Scientist: The target is a DUF4157 domain-containing protein from unclassified Candidatus Rokubacteria.
Target sequence: MMTTVDESELRSFLHEHTPKWITEQEASLRVIAFPLTSELHERLAPFFGDTLADARISSVPMSSPAWYSDLLGRGVDQRDLLDFSNLVAITFNTAVNLLPDAPEPTMGLLFHEFVHVLQYRLLGVQEFARRYVDGWLAGKGFLDRPDLRYVSIPLERQAYDLQARFAAAPDSAFSVEAALQQETATA
Starting binder sequence: MKNKKYIRLKYYKNAKGEVVAVQLTLFDEDGNEVAWLSADDVEKAKKIAKELIEEYGDIDEIEELT
The structures, and every change in binding discussed here, are computed predictions; none has been measured.

Scientist: First step: E51D+L52I, both on the binder's helix 1. Glu51 lightly touches the target's Arg145, and Leu52 lightly touches its Leu148. Would the pair be a gain or a loss for binding to the target?

Colleague: A loss, by the prediction, so the starting design stays the best design so far. Neither new side chain settles into a clear position against the target. Asp is shorter than Glu, which may make Arg145 harder to reach, but the pair doesn't show which mutation does the harm.

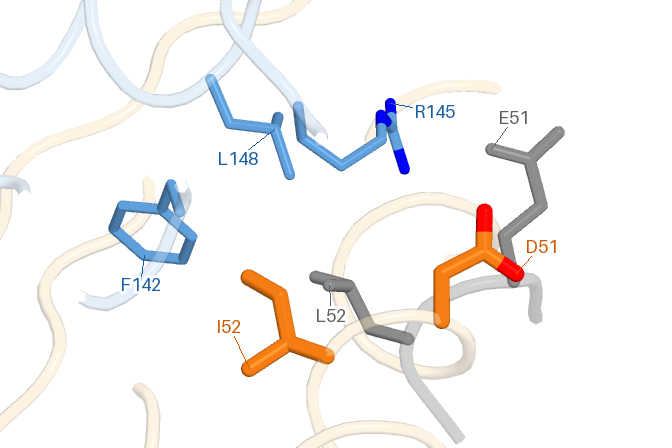
E51D and L52I near the target's Phe142, Arg145 and Leu148, with the old side chains gray, the new ones orange and the target's residues blue. These views use one predicted model apiece and draw its polar contacts as dashes; a bond that most other predictions lack is treated as absent in the text.

Scientist: Next, V34Q+S38P on strand 3. Val34 only brushes the target's Phe142, while Ser38 sits against its Tyr160. How would binding shift if the binder took on both?

Colleague: It would probably not shift; the two designs are predicted to be about equal, and the mutations are not kept. Pro38 now touches Val151 as well as Tyr160, Gln34 still only grazes Phe142, and the binder's unchanged Gln23 picks up a hydrogen bond to the target's Asp161. Those contacts look like additions, so they don't explain the flat result.

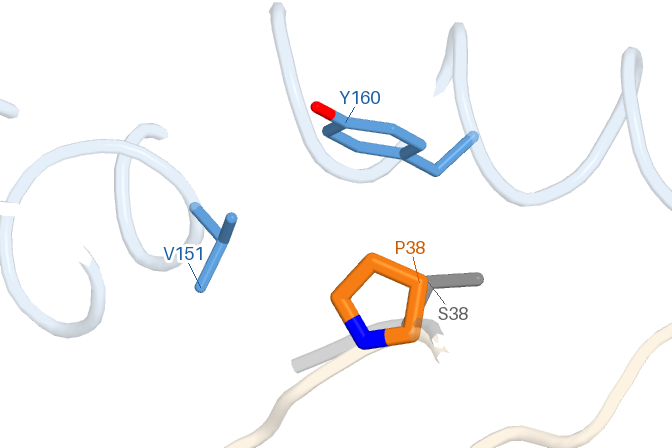
S38P beside the target's Val151 and Tyr160.

Scientist: Now Q23H+S38P, still on the starting design. Gln23, on strand 2, makes light contact with the target's Tyr160, Asp161 and Ala164; Ser38 rests on Tyr160. True or false: relative to the best design so far, this pair would favor binding.

Colleague: True, and by a large predicted margin. Both mutations are carried forward. His23 packs against Asp161 and hydrogen-bonds to it, while Pro38 again covers Val151 and Tyr160. The binder's Tyr12 gives up its own hydrogen bond to Asp161. A likely reason is that His, which can carry positive charge, suits an acidic partner. S38P did not help alongside V34Q, which hints that His23 matters, though neither mutation has been tested alone.

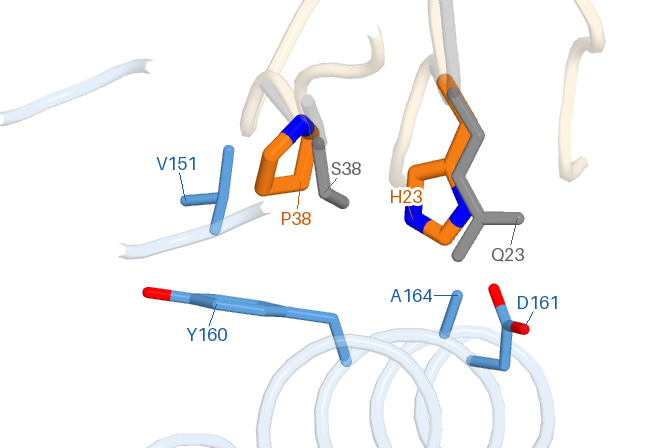
Q23H and S38P with the target's Val151, Tyr160, Asp161 and Ala164.

Scientist: On that new design, take W36F+T66S. Trp36, on strand 3, packs against the target's Val151, Arg157 and Tyr160. Thr66, at the chain's end, has no steady contact. Does the pair improve, impair or maintain binding?

Colleague: Likely impairs it, and badly, so it is dropped. Phe36 keeps all three neighbors, its backbone gains a hydrogen bond to the target's Ser152, and His23 now also packs on Tyr160. The contact list alone would not predict such a loss. Phe is smaller than Trp, so it probably fills the site less well. Ser66 still touches nothing steadily, which points toward position 36 without proving it.

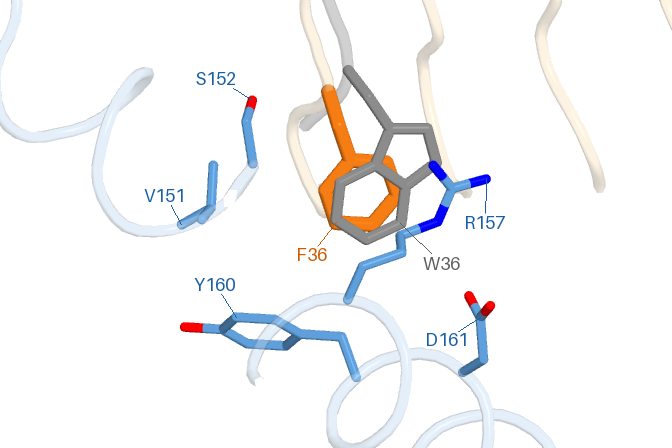
W36F among the target's Val151, Ser152, Arg157, Tyr160 and Asp161.

Scientist: What about W36Y+A39F? Trp36 has the same three neighbors, and Ala39, on the same strand, has no steady contact. I suspect this variant binds more poorly than the best design so far. Is that right?

Colleague: Yes, the prediction agrees with you, and the drop is large. The mutations are not kept. Neither Tyr36 nor Phe39 finds a clear place against the target. Tyr is smaller than Trp and adds a polar hydroxyl, which may suit this site less, but the bulk of Phe39 could also be to blame.

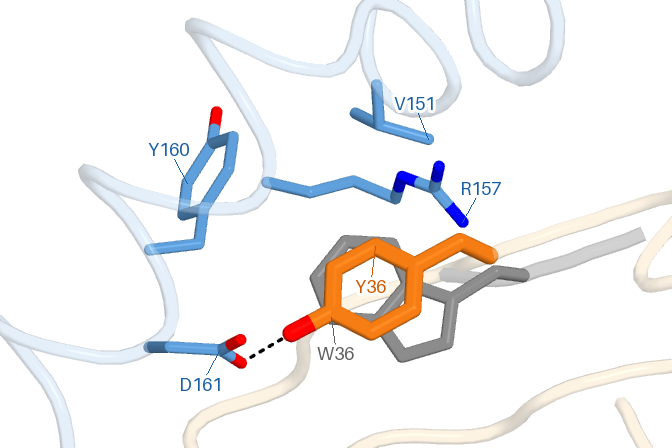
W36Y with the target's Val151, Arg157, Tyr160 and Asp161.

Scientist: Then L37A+V42A. Leu37, on strand 3, packs on the target's Leu148; Val42, on helix 1, has no steady contact. A gain or a loss?

Colleague: A gain, a plain one in the predictions, and both mutations are carried forward. Ala37 only grazes Leu148 and Val151, and Ala42 still has no steady contact. Elsewhere, His23 now packs on Tyr160 as well as meeting Asp161. Less contact at position 37 doesn't explain better binding, and the pair leaves the credit unassigned.

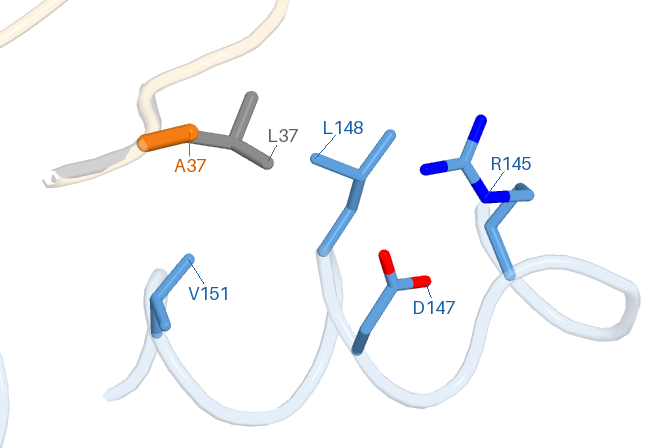
L37A near the target's Arg145, Asp147, Leu148 and Val151.

Scientist: With those in place, consider V34Q+W36F. Val34 brushes Phe142, and Trp36 packs on Val151, Arg157 and Tyr160. How would binding shift?

Colleague: It would likely weaken, so the best design so far stands. Phe36 touches the same three residues plus Ser152, with a backbone hydrogen bond to Ser152, and Gln34 still just brushes Phe142. The binder's Thr25 gains a hydrogen bond to Arg157, but Ala21 loses its packing on Ala164, and Glu55 loses its salt bridge with Arg145. Losing that charge pairing may contribute.

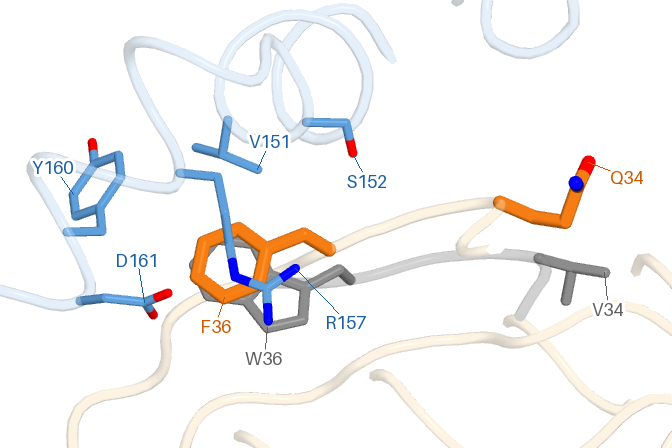
W36F and V34Q, drawn with the target's Val151, Ser152, Arg157, Tyr160 and Asp161.

Scientist: True or false: W36F+D60N would favor binding relative to the best design so far. Trp36 is placed as before, and Asp60, in a loop, has no steady contact with the target.

Colleague: False; it is predicted to disfavor binding, and it is set aside. Phe36 makes the same contacts as in the previous step, and again the Ala21 packing and the Glu55 salt bridge disappear. Asn60 touches nothing steadily, so the smaller ring at position 36 is the likelier cause.

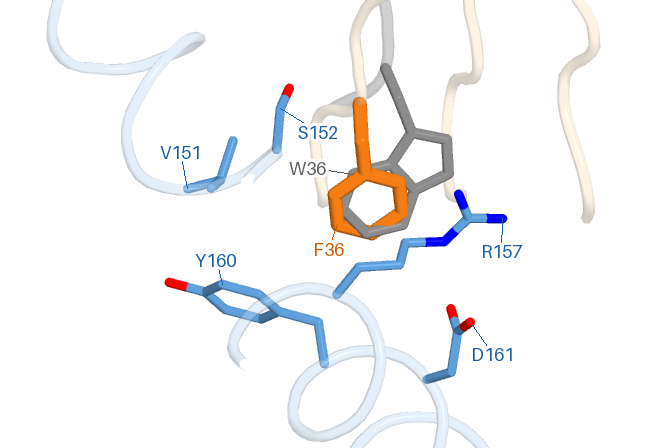
W36F with the target's Val151, Ser152, Arg157, Tyr160 and Asp161.

Scientist: Now A21Q+P38H. Ala21, on strand 2, packs on the target's Ala164, and Pro38 covers Val151 and Tyr160. Improves, impairs or maintains?

Colleague: Likely impairs, with a large predicted loss, so neither is kept. Gln21 still packs on Ala164, but His38 keeps only Tyr160 and drops Val151, and His23 no longer packs on Tyr160. A polar side chain is probably a poorer match for Val151 than Pro, though Gln21 may share the blame.

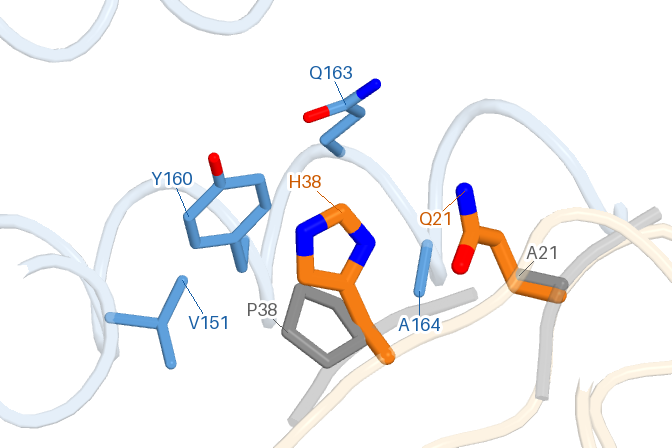
P38H and A21Q near the target's Val151, Tyr160, Gln163 and Ala164.

Scientist: W36F+Y56F is next. Trp36 keeps its usual three neighbors, and Tyr56, on helix 1, lightly touches Phe142 and Leu148. Would this variant bind more poorly than the best design so far?

Colleague: Yes, it is predicted to be worse, and the best design so far is unchanged. Phe56 packs more firmly on Phe142, and Phe36 holds its neighbors and adds the backbone hydrogen bond to Ser152. Those gains evidently don't make up for what is lost, perhaps the larger surface of Trp.

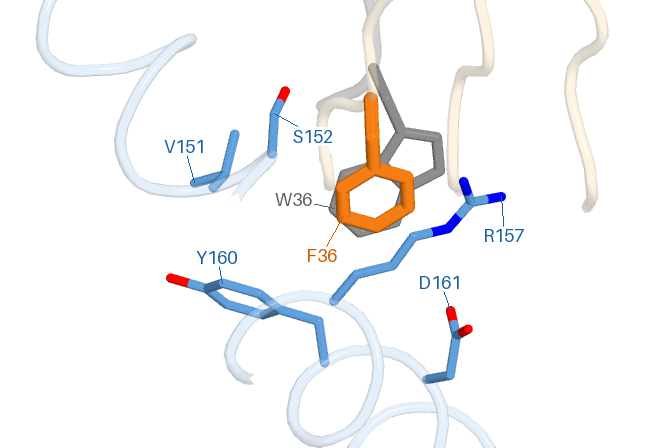
W36F beside the target's Val151, Ser152, Arg157, Tyr160 and Asp161.

Scientist: Take V20L+E33M. Val20, on strand 2, packs on the target's Ala167 and Ala168; Glu33, in a loop, forms a salt bridge with Arg157. A gain or a loss?

Colleague: A loss, and a large one by prediction; both are dropped. Leu20 keeps both alanines. Met33 still lies against Arg157 but has no charge to pair with it, which is a likely reason for the drop. The Ala21 packing and the Glu55 salt bridge go too, and V20L can't be cleared of blame.

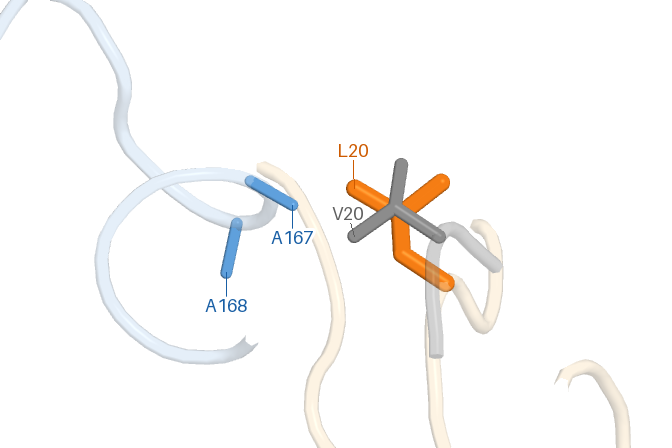
V20L against the target's Ala167 and Ala168.

Scientist: And A15V+E55D? Ala15, in a loop, lightly touches Ala168. Glu55, on helix 1, packs on Arg145 and forms a salt bridge with it. How would binding shift?

Colleague: It would probably not shift, so the best design so far stays as it is. Val15 touches Ala168 just as lightly, and Asp55 keeps the salt bridge while losing the packing. Keeping the negative charge is probably what matters most there.

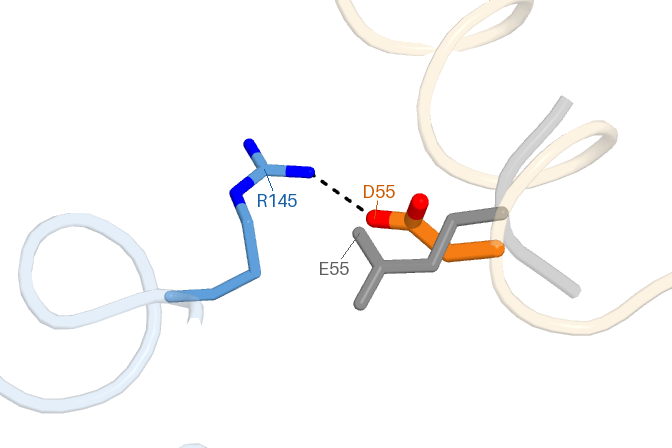
E55D facing the target's Arg145.

Scientist: True or false: A15L+V20A would favor binding. Ala15 grazes Ala168, and Val20 packs on Ala167 and Ala168.

Colleague: False; binding is predicted to be about the same, and the pair is not adopted. Leu15 still only grazes Ala168, and Ala20 still packs on both alanines. The target's side chains are small here, so a small binder residue can apparently serve.

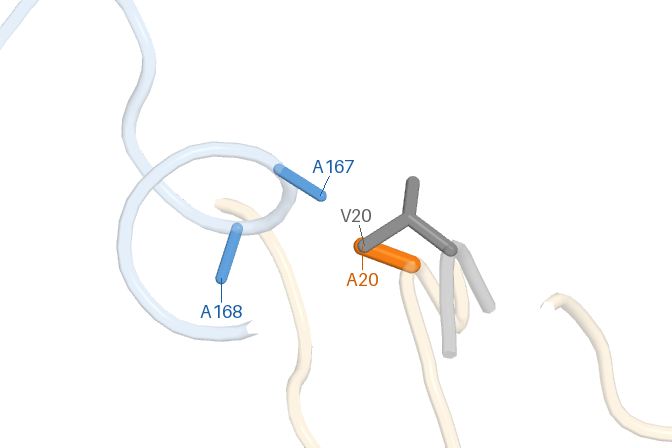
V20A with the target's Ala167 and Ala168.

Scientist: Next, A21K+A35F. Ala21 packs on Ala164, and Ala35, on strand 3, packs on Phe142. Improves, impairs or maintains?

Colleague: Likely impairs, again by a large margin, so the binder keeps both alanines. Lys21 reaches Ala164 and Ala167, and Phe35 covers Phe142 and Leu148, yet Glu55 loses its salt bridge with Arg145. More contact has not meant better predicted binding. The added bulk may disturb the fit nearby, but the pair doesn't show at which position.

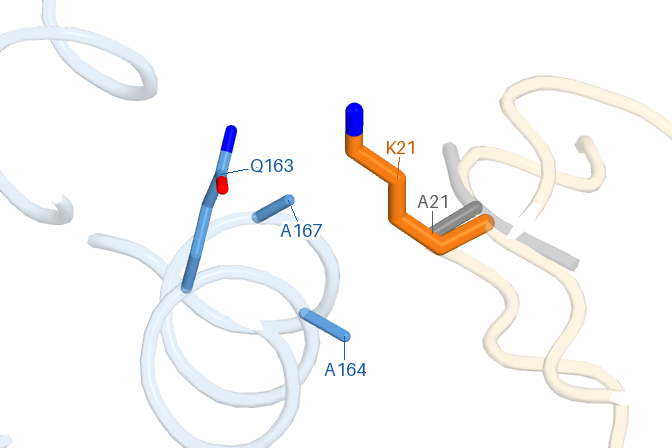
A21K near the target's Gln163, Ala164 and Ala167.

Scientist: I'd guess that A21M+W36F also binds more poorly than the best design so far. Ala21 sits on Ala164, and Trp36 on Val151, Arg157 and Tyr160. Do you agree?

Colleague: Yes, the prediction is a loss, and neither is kept. Met21 spreads over Gln163 and Ala164, and Phe36 repeats its familiar contacts, including the backbone hydrogen bond to Ser152. The smaller ring is a plausible cause once more, with Met21 a possible contributor.

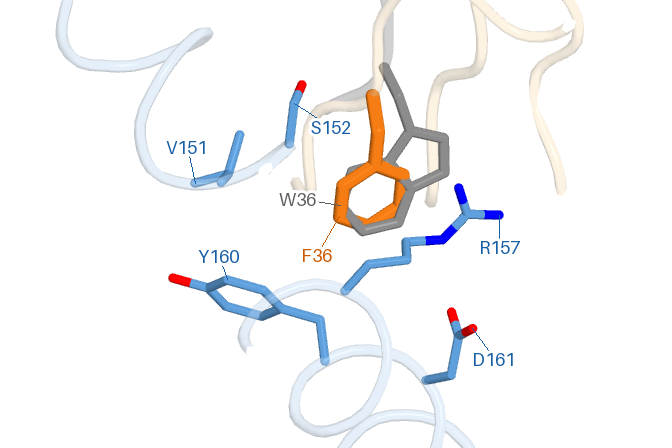
W36F with the target's Val151, Ser152, Arg157, Tyr160 and Asp161.

Scientist: Consider A35Q+P38L. Ala35 packs on Phe142, and Pro38 on Val151 and Tyr160. A gain or a loss?

Colleague: A loss in the predictions, so the best design so far holds. Gln35's side chain hydrogen-bonds to the target's backbone at Gly141 and Phe142 and packs on Phe142 and Leu148. Leu38 keeps both of Pro38's neighbors. Nothing in these contacts explains the drop.

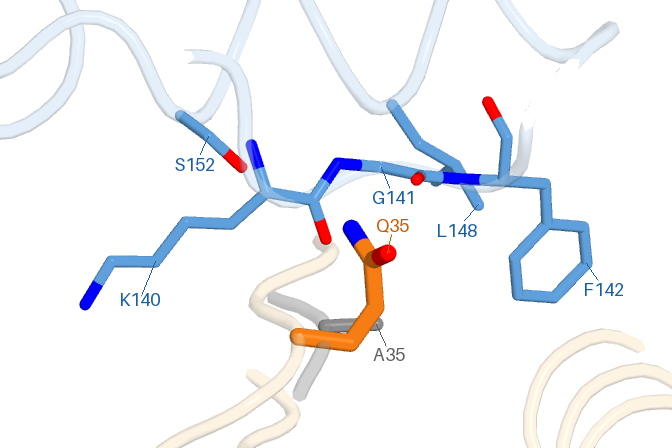
A35Q near the target's Lys140, Gly141, Phe142, Leu148 and Ser152.

Scientist: So which design comes out on top?

Colleague: The one carrying Q23H+S38P and L37A+V42A, predicted to bind far better than the starting design.
Final binder sequence: MKNKKYIRLKYYKNAKGEVVAVHLTLFDEDGNEVAWAPADDAEKAKKIAKELIEEYGDIDEIEELT

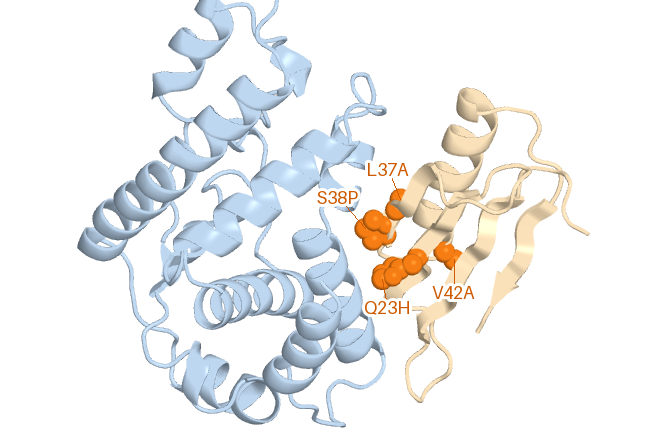
The whole final complex, with the target pale blue, the binder pale orange and the side chains that differ from the start shown as orange spheres.

Scientist: What does this target want from a binder, then?

Colleague: The predictions favor a large aromatic at position 36, specifically Trp, against Val151, Arg157 and Tyr160. Phe lost in every pairing, even beside mutations with no steady contact, and Tyr lost in its one trial. They also favor His at 23, facing Asp161, and Pro at 38, over Val151 and Tyr160. Those two arrived together, so their shares are unknown, but His38 and Leu38 each appeared in a losing pair.

Charge matters around the edges. Glu33 suits Arg157, and an acid at 55 suits Arg145, where Asp seems tolerated. Glu51 also pairs with Arg145 in the final model, and shortening it was part of a losing step.

Small residues look best at 21 and 35, beside Ala164 and Phe142: every larger replacement there sat in a losing pair, though never alone. Position 20 accepts Val or Ala over Ala167 and Ala168, while Leu is doubtful. Ala at 37 came with a gain it shares with V42A. Position 15 seems tolerant, and Gln at 34 never came with a gain.

What to avoid, then, is trimming Trp36, giving up the acids that face the arginines, or adding bulk on strands 2 and 3 just to collect contacts. Several variants here gained contacts and were still predicted to bind worse.